A glutamate sat amid methionine, leucine and alanine side chains on a helical face of the target, the metal dependent phosphohydrolase of Thermanaerovibrio acidaminovorans. All structures and binding effects described here, however believable, were computed and not measured.

Target sequence: MNLQTSTPELDQSPWGAWRQSDPFRRYPVMWLLDGNTRLHSIRVMGIAVRIGRAAGLEGPRLETLSTAALLHDVGKVKVPEGVLLKGGVLNDHEKAMIQRHPVHSAEILSSEGFDPEVVEAVRHHHERFDGRGYPDGLSGNRIPLLSRIIALADSFDAMTSHRPYRRAMGVSQALGEIWHHRGDQFDPMLAELFVALFDERPLEGIPCDPHVPHRDLMHSVRVHREAC

Starting nanobody, numbered sequentially along the chain: QVQLQESGGGLVQPGGSLRLSCAASGSGGRIMIMGWYRQDPGKGRELVALILRNGGIRYAGSVKGRFTISRDNAKNTVYLEMSSLKPEDTAVYYCNAARISPSYDLEQFWGQGTQVTVSS

The predicted pose of the binder on its target:
């Protein structure tokens, strides 16, 4: 799933500058990633910037978030291809190899001279709000704000993206998963904000019409699944 | 630094209506997120309704169609119009607000709570 459809929002505000600069020219390391990982990274950047803007980030802080989100998976270049592309269940050793990619991302970006805030954001993008994530087991507000935003965007894209052997979860279902994991996996306030950004169904007294936000990756849907 | 002043709770019969309001005052930046949570005795706080500065809204399923959240950005005030009230709506209702702090973290503020009692 690339930049299809939810169309005007992806073209307009958050990524106008990167389209003019071509992120693959600006960040050559991106060419080492497979095509699916590159497209995932672009979508995560778009989603993360929407979250950050709604939370009140602007100017240079949005640009820092955009850069960190785009580059969050760059460390996957150091994961052996046989492990990264494996179609079946990973054993514990293989999982541990993949779980190093945030550290690899941070190392690559640090060696390339990126702002420390970008480096820290990518390093911690798999921390869990409850402290059960990796690499450092940070919890709560000790996790960098930008990492907490990227974690939401990354998880949402992973749930809503099609794979050859696995169908994407619908937007309403993915939002439900994010809601269910408020406070354990995700920052609860950011998760609530995210759901409110993409919630399609405002309310009772009005038929359960799809609420389709202007910039939205969301389809008409499931808010009304309980109320209608 | 941000202080939330709630009003509008009280005792009402089933089927009745109440309007809660909450004004945010204090120093500093724009409040991006405002909302209402409620807490029954012996339980954690649960979201009732949330409204973003850009207009995004989320309601709990149990209040959809009966409650309406709105905000006045100029006054930094959030409102909850509660209608068709049921005994299970009885709770302490808390105003909540959130913003990005000067130290670039997400800050939350809570009101003192206002009791809503729906009894026949």
């Amino acid at each position: 799933m690339n930049l299809q459809t939810s169309t005007p929002e992806l073209d307009q505000s958050p990524w106008g500058a990167w389209r003019q600069s071509d992120p693959f020219r600006r960040y050559p390391v991106m060419w080492l990633l497979d095509g699916n990982t590159r497209l995932h990274s672009i979508r995560v950047m778009g989603i993360a910037v929407r979250i950050g803007r709604a939370a009140g980030l602007e100017g240079p802080r949005l640009e820092t978030l955009s850069t960190a989100a785009l580059l969050h998976d760059v460390g996957k270049v150091k994961v052996p291809e046989g492990v990264l592309l494996k179609g079946g269940v990973l054993n514990d050793h293989e999982k541990a190899m993949i779980q190093r990619h945030p550290v690899h991302s941070a190392e690559i970006l640090s060696s390339e001279g990126f702002d420390p805030e970008v480096v820290e954001a990518v390093r911690h993008h798999h921390e869990r709000f409850d402290g059960r994530g990796y690499p450092d087991g940070l919890s709560g507000n000790r996790i960098p704000l930008l990492s907490r935003i990227i974690a939401l965007a990354d998880s949402f894209d992973a749930m809503t993206s099609h794979r050859p052997y696995r169908r994407a979860m619908g937007v309403s279902q993915a939002l439900g998963e994010i809601w269910h994991h408020r406070g354990d996996q995700f920052d609860p306030m950011l998760a609530e904000l995210f759901v409110a950004l993409f919630d399609e169904r405002p309310l009772e007294g009005i038929p359960c019409d799809p609420h389709v936000p202007h910039r939205d990756l969301m389809h008409s849907v499931r808010v009304h699944r309980e109320a209608c | 630094q941000v202080q939330l002043q709630e009003s509008g709770g009280g005792l009402v019969q089933p089927g009745g209506s109440l309007r809660l309001s909450c004004a945010a005052s204090g120093s500093g930046g724009r409040i991006m997120i405002m909302g209402w949570y409620r807490q029954d005795p012996g339980k954690g706080r649960e979201l009732v309704a949330l409204i973003l500065r850009n207009g995004g809204i989320r309601y709990a399923g149990s209040v959809k169609g009966r409650f309406t959240i709105s905000r006045d950005n100029a006054k930094n005030t959030v409102y909850l119009e509660m209608s068709s009230l049921k005994p299970e709506d009885t709770a302490v209702y808390y105003c909540n607000a959130a913003r990005i702090s000067p130290s670039y973290d997400l800050e939350q503020f809570w009101g003192q709570g206002t009791q809503v009692t729906v009894s026949s």

That glutamate, target Glu192, formed a hydrogen bond with the binder's framework Tyr37. The binder's CDR2 lay along the target from Glu192 to Asp199, while CDR1 and CDR3 covered target Met189 and a second stretch from Ala55 to Arg61. Each variant was compared with its parent, the best design up to that point.

Editing isoleucine 33 to valine in CDR1 and tyrosine 59 to histidine in CDR2 lowered predicted affinity. Val33 still touched target Met189 and Leu193, and position 59 had no lasting contact in either form. The shorter valine may have filled its space less well, but the contacts gave no clear explanation.

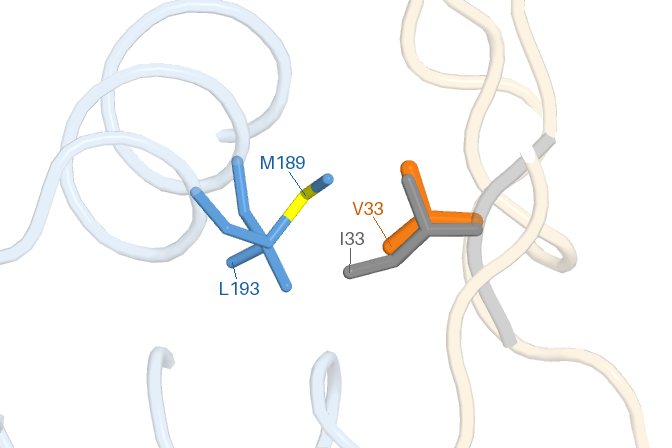
Isoleucine 33 to valine beside target Met189 and Leu193, with the old side chain gray, the new one orange and target residues blue. The close-ups each come from a single predicted structure, whose polar contacts are dashed; a bond that most other predictions lack is treated as absent in the text.

Leucine 52 to threonine, alone in CDR2, was predicted to be severely damaging. Leu52 had rested on target Leu193, Ala196 and Leu197, and with threonine the binder could not be placed reliably. A small, polar side chain probably could not cover this hydrophobic patch.

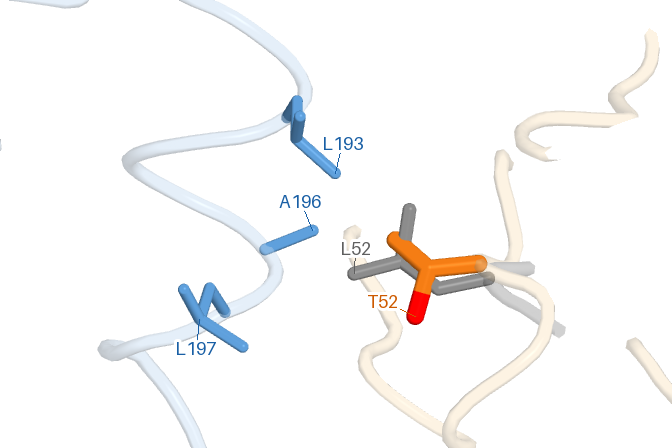
Leucine 52 to threonine, with target Leu193, Ala196 and Leu197.

Asparagine 96 to arginine in CDR3 left the ranking essentially unchanged and was not kept. Asn96 had only grazed target Met189, whereas arginine lay against it and formed a salt bridge with target Glu192. The cost of removing water from both charges may have cancelled the gain.

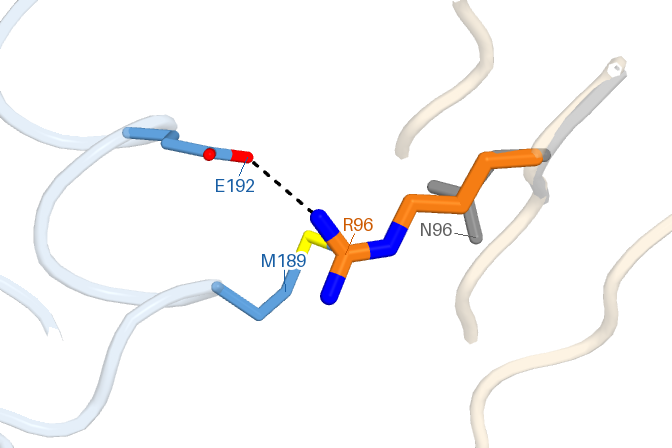
Asparagine 96 to arginine, with target Met189 and Glu192.

With tyrosine 104 to glycine in CDR3, predicted affinity rose, and this variant became the parent. The tyrosine had leaned on target Arg61, while glycine formed a hydrogen bond to it through the backbone. That polar contact may have suited the arginine better than the ring had.

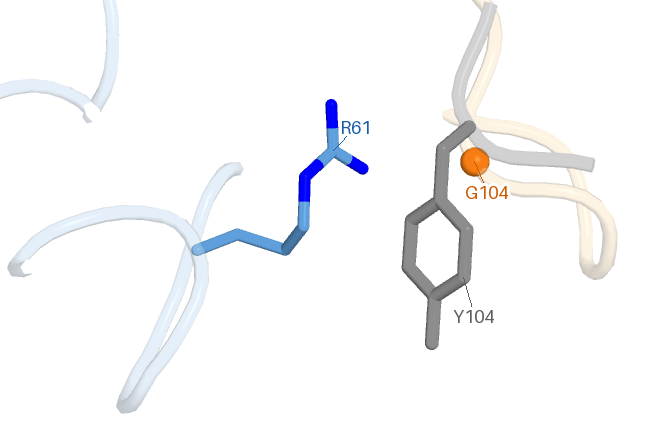
Tyrosine 104 to glycine, with target Arg61.

A variant combining methionine 32 to valine in CDR1 with arginine 58 to asparagine in CDR2 ranked far lower. Val32 kept target Ala55 but lost Gly56, and Asn58 kept target Ala196 but lost Trp179 and Val195. Shortening both side chains thinned two parts of the interface at once, so neither edit could be blamed alone.

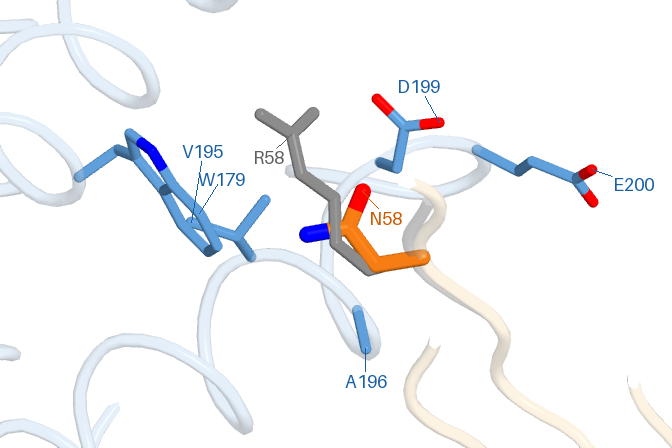
Arginine 58 to asparagine, with target Trp179, Val195, Ala196, Asp199 and Glu200.

Methionine 32 to asparagine, with leucine 50 to phenylalanine in CDR2, made predicted affinity fall sharply. Asn32 added a hydrogen bond to the backbone of target Ala54, and position 50 moved from target Glu192 to Ala196. The binder shifted and gained further hydrogen bonds, but its Ile33, Leu47 and Leu52 lost target Met189, Trp179 and Leu193, respectively, and its Arg58 approached the like charge of target Arg201. The new bonds apparently did not repay those costs.

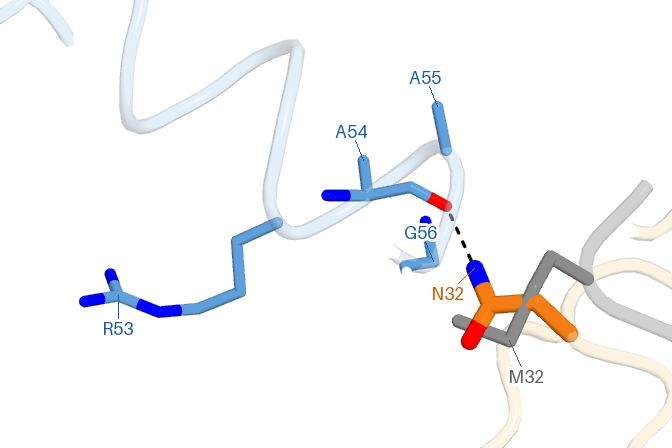
Methionine 32 to asparagine, with target Arg53, Ala54, Ala55 and Gly56.

Leucine 50 to serine plus leucine 52 to proline gave a design much less likely to bind, by the model. The leucines had covered target Glu192, Leu193, Ala196 and Leu197, and no dependable complex emerged without them. Both edits removed hydrophobic surface, and proline may also have distorted CDR2.

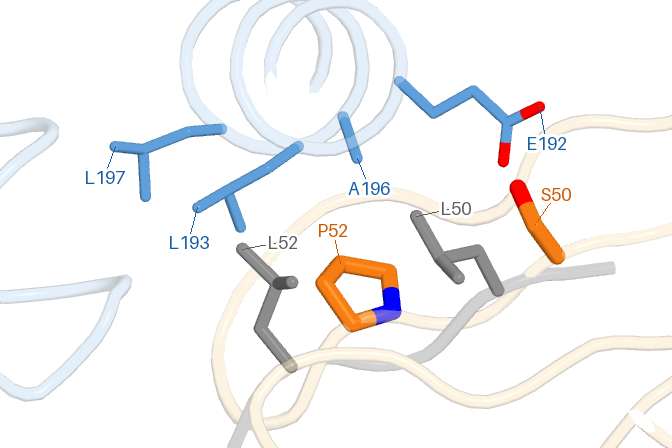
Leucine 52 to proline and leucine 50 to serine, with target Glu192, Leu193, Ala196 and Leu197.

Isoleucine 57 to valine and arginine 58 to asparagine, both in CDR2, were predicted to be tolerated without gain, so the parent stayed. Position 57 still skimmed target Ala196 and Glu200. Asn58 lost target Trp179 but held Val195 and Ala196 and hydrogen-bonded to the backbone of Glu192, which binder Leu50 no longer touched. Asparagine 58 was therefore not harmful in every setting.

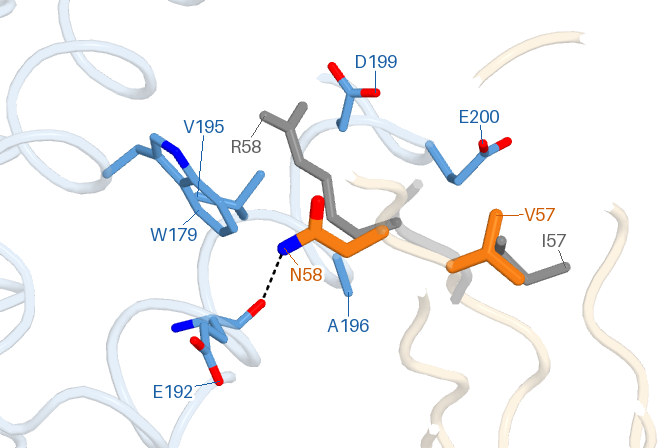
Arginine 58 to asparagine and isoleucine 57 to valine, with target Trp179, Glu192, Val195, Ala196, Asp199 and Glu200.

Arginine 30 to lysine in CDR1 and glycine 56 to serine in CDR2 together ranked higher, and both were carried forward. Position 30 gave up a marginal contact with target Glu58, and Ser56 brushed target Leu197 as well as Ala196. Binder Arg58 also came away from target Trp179. These small changes did not account for the improvement.

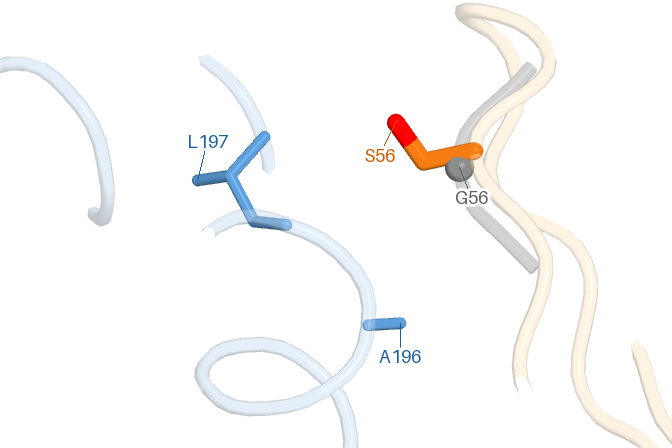
Glycine 56 to serine, with target Ala196 and Leu197.

Pairing methionine 32 to asparagine with isoleucine 100 to leucine in CDR3 was predicted to be strongly damaging. Asn32 lost target Gly56 and kept Ala55, while Leu100 lost target Ala55 and kept Gly56 and Leu57. Added polarity and altered branching may both have loosened the fit on these small or nonpolar residues.

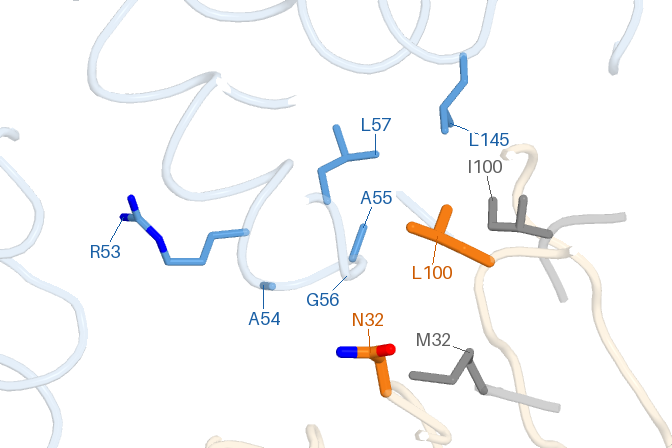
Isoleucine 100 to leucine and methionine 32 to asparagine, with target Arg53 through Leu57 and Leu145.

After methionine 32 to lysine and leucine 52 to glutamine, predicted affinity dropped steeply. The parent's methionine had covered target Ala55 and Gly56, and its leucine the patch around target Leu193, but the variant had no trustworthy placement. This echoed the earlier polar edit at 52, although the new charge at 32 could have contributed.

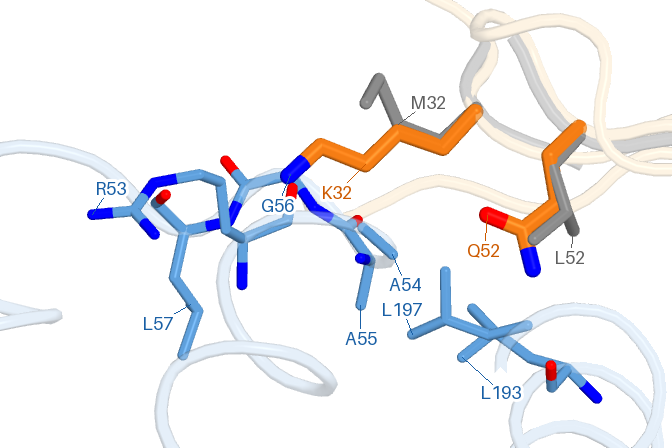
Leucine 52 to glutamine and methionine 32 to lysine, laid onto the parent's pose, with target Arg53 through Leu57, Leu193 and Leu197.

Serine 56 to phenylalanine with arginine 58 to lysine ranked far below the parent. Phe56 settled on target Leu197, and Lys58 preserved a salt bridge with target Asp199 while losing Val195. The binder moved, separating its Leu47, Leu50 and Leu52 from target Trp179, Glu192 and Ala196, respectively. Making room for the ring may have cost more packing than it added.

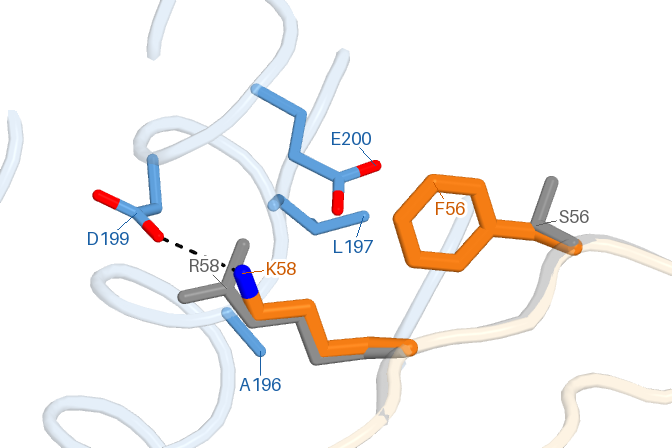
Arginine 58 to lysine and serine 56 to phenylalanine, the parent laid onto the new pose, with target Ala196, Leu197, Asp199 and Glu200.

Methionine 32 to valine, isoleucine 33 to leucine and, in CDR3, alanine 98 to isoleucine were jointly predicted to be advantageous, and all entered the parent. Val32 again touched only target Ala55. Leu33 kept target Leu193 and traded Met189 for Glu192, while Ile98 reached both Met189 and Glu192. As the binder resettled, its Leu50 gained target Ala196, its Leu106 gained Leu145 and its Arg58 hydrogen-bonded to the Val195 backbone, though its Ile100 lost Leu57. Fuller packing around the glutamate was a plausible cause, but no edit was tested separately.

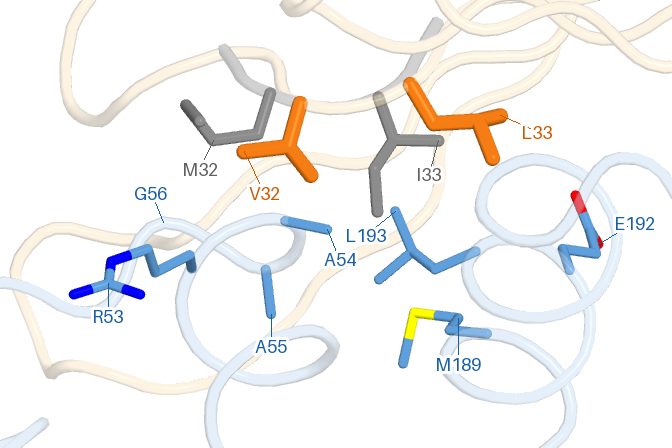
Methionine 32 to valine and isoleucine 33 to leucine, with target Arg53 through Gly56, Met189, Glu192 and Leu193.

Glycine 104 to lysine left predicted affinity about level, and glycine was retained. Lysine kept the backbone hydrogen bond to target Arg61 and also lay against that residue. This suggested that the shared bond mattered more than the smallness or flexibility of glycine.

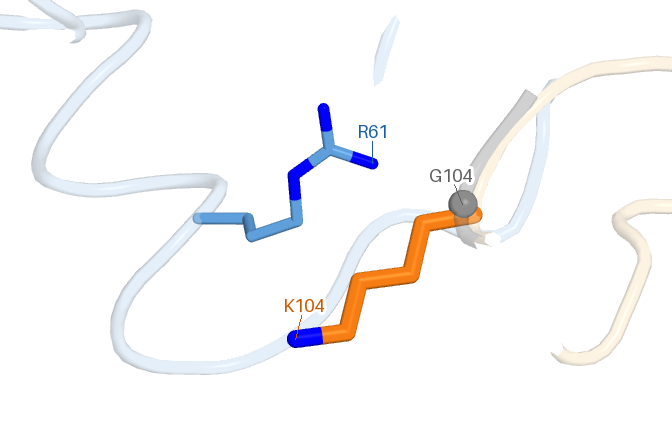
Glycine 104 to lysine, with target Arg61.

Serine 56 to methionine and isoleucine 98 to valine made binding much less likely, by the model. No convincing complex was found. Valine may have underfilled the space over target Met189 and Glu192, or methionine may have crowded target Ala196 and Leu197, which serine had only brushed.

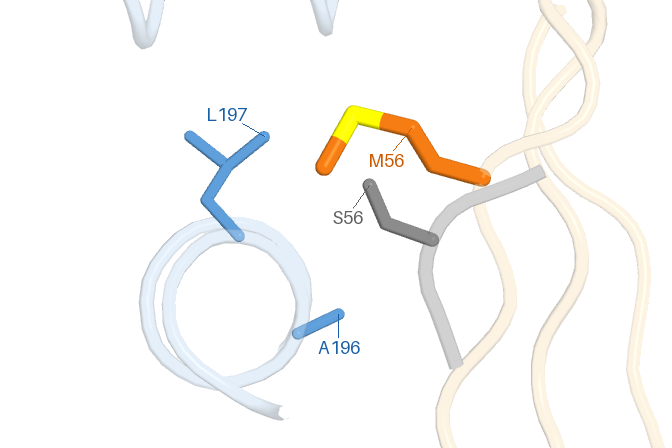
Serine 56 to methionine, with target Ala196 and Leu197.

At the same positions, serine 56 to isoleucine and isoleucine 98 to glutamate ranked far lower. The binding geometry was again uncertain. In the parent's arrangement, Glu98 would have put a negative charge next to target Glu192 and nonpolar Met189, though bulk at 56 remained another possible cause.

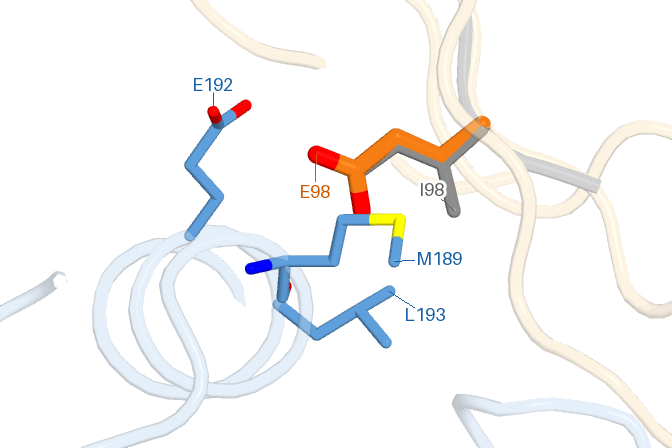
Isoleucine 98 to glutamate, laid onto the parent's pose, with target Met189, Glu192 and Leu193.

Leucine 52 to phenylalanine, arginine 58 to phenylalanine and, in CDR3, aspartate 105 to threonine caused a large fall in predicted affinity. The model could not position this variant with confidence. It lacked the arginine that had bonded to the backbone of target Val195 and the aspartate that had formed a salt bridge with target Arg148. A ring at 52 may also have fitted the leucine's patch poorly.

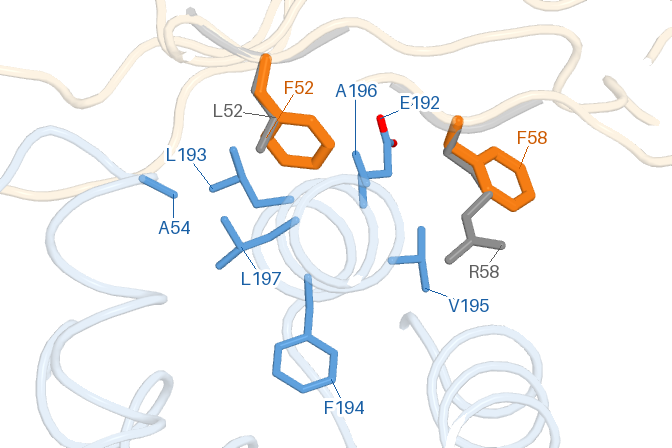
Arginine 58 and leucine 52 each to phenylalanine, laid onto the parent's pose, with target Ala54 and Glu192 through Leu197.

The best design overall carried Lys30, Val32, Leu33, Ser56, Ile98 and Gly104. It ranked far higher than the start, and its interface was predicted with confidence.

Final sequence: QVQLQESGGGLVQPGGSLRLSCAASGSGGKIVLMGWYRQDPGKGRELVALILRNGSIRYAGSVKGRFTISRDNAKNTVYLEMSSLKPEDTAVYYCNAIRISPSGDLEQFWGQGTQVTVSS

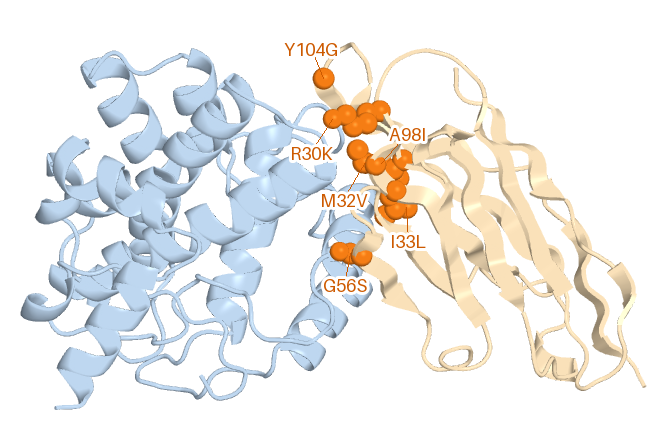
The final complex, with the target pale blue, the binder pale orange and side chains that differ from the start as orange spheres.

The predictions favored a binder that covered the target helix from Met189 to Leu197 with aliphatic side chains. The clearest case was binder Leu52, on target Leu193, Ala196 and Leu197, joined in the best design by Leu33, Leu50, Ile98 and Leu106. Target Glu192 took hydrogen bonds from binder Tyr37 and Gln108, and an added salt bridge to it had brought no predicted gain. Nonpolar binder residues also lined the flanks, with Leu47 on target Trp179, Val32 on Ala55 and Ile100 on Gly56.

Around that core, the favored design made polar contacts: hydrogen bonds from the backbone at 104 to target Arg61 and from Arg58 to the target Val195 backbone, and salt bridges from Lys30 and Asp105 to target Glu58 and Arg148, respectively. The predictions argued most directly against a polar residue at binder position 52. On the weaker evidence of combined edits, they also disfavored large side chains at 56, polar or charged ones at 32, an acid at 98, rings at 50 or 52, and new contacts gained at the expense of the existing hydrophobic packing.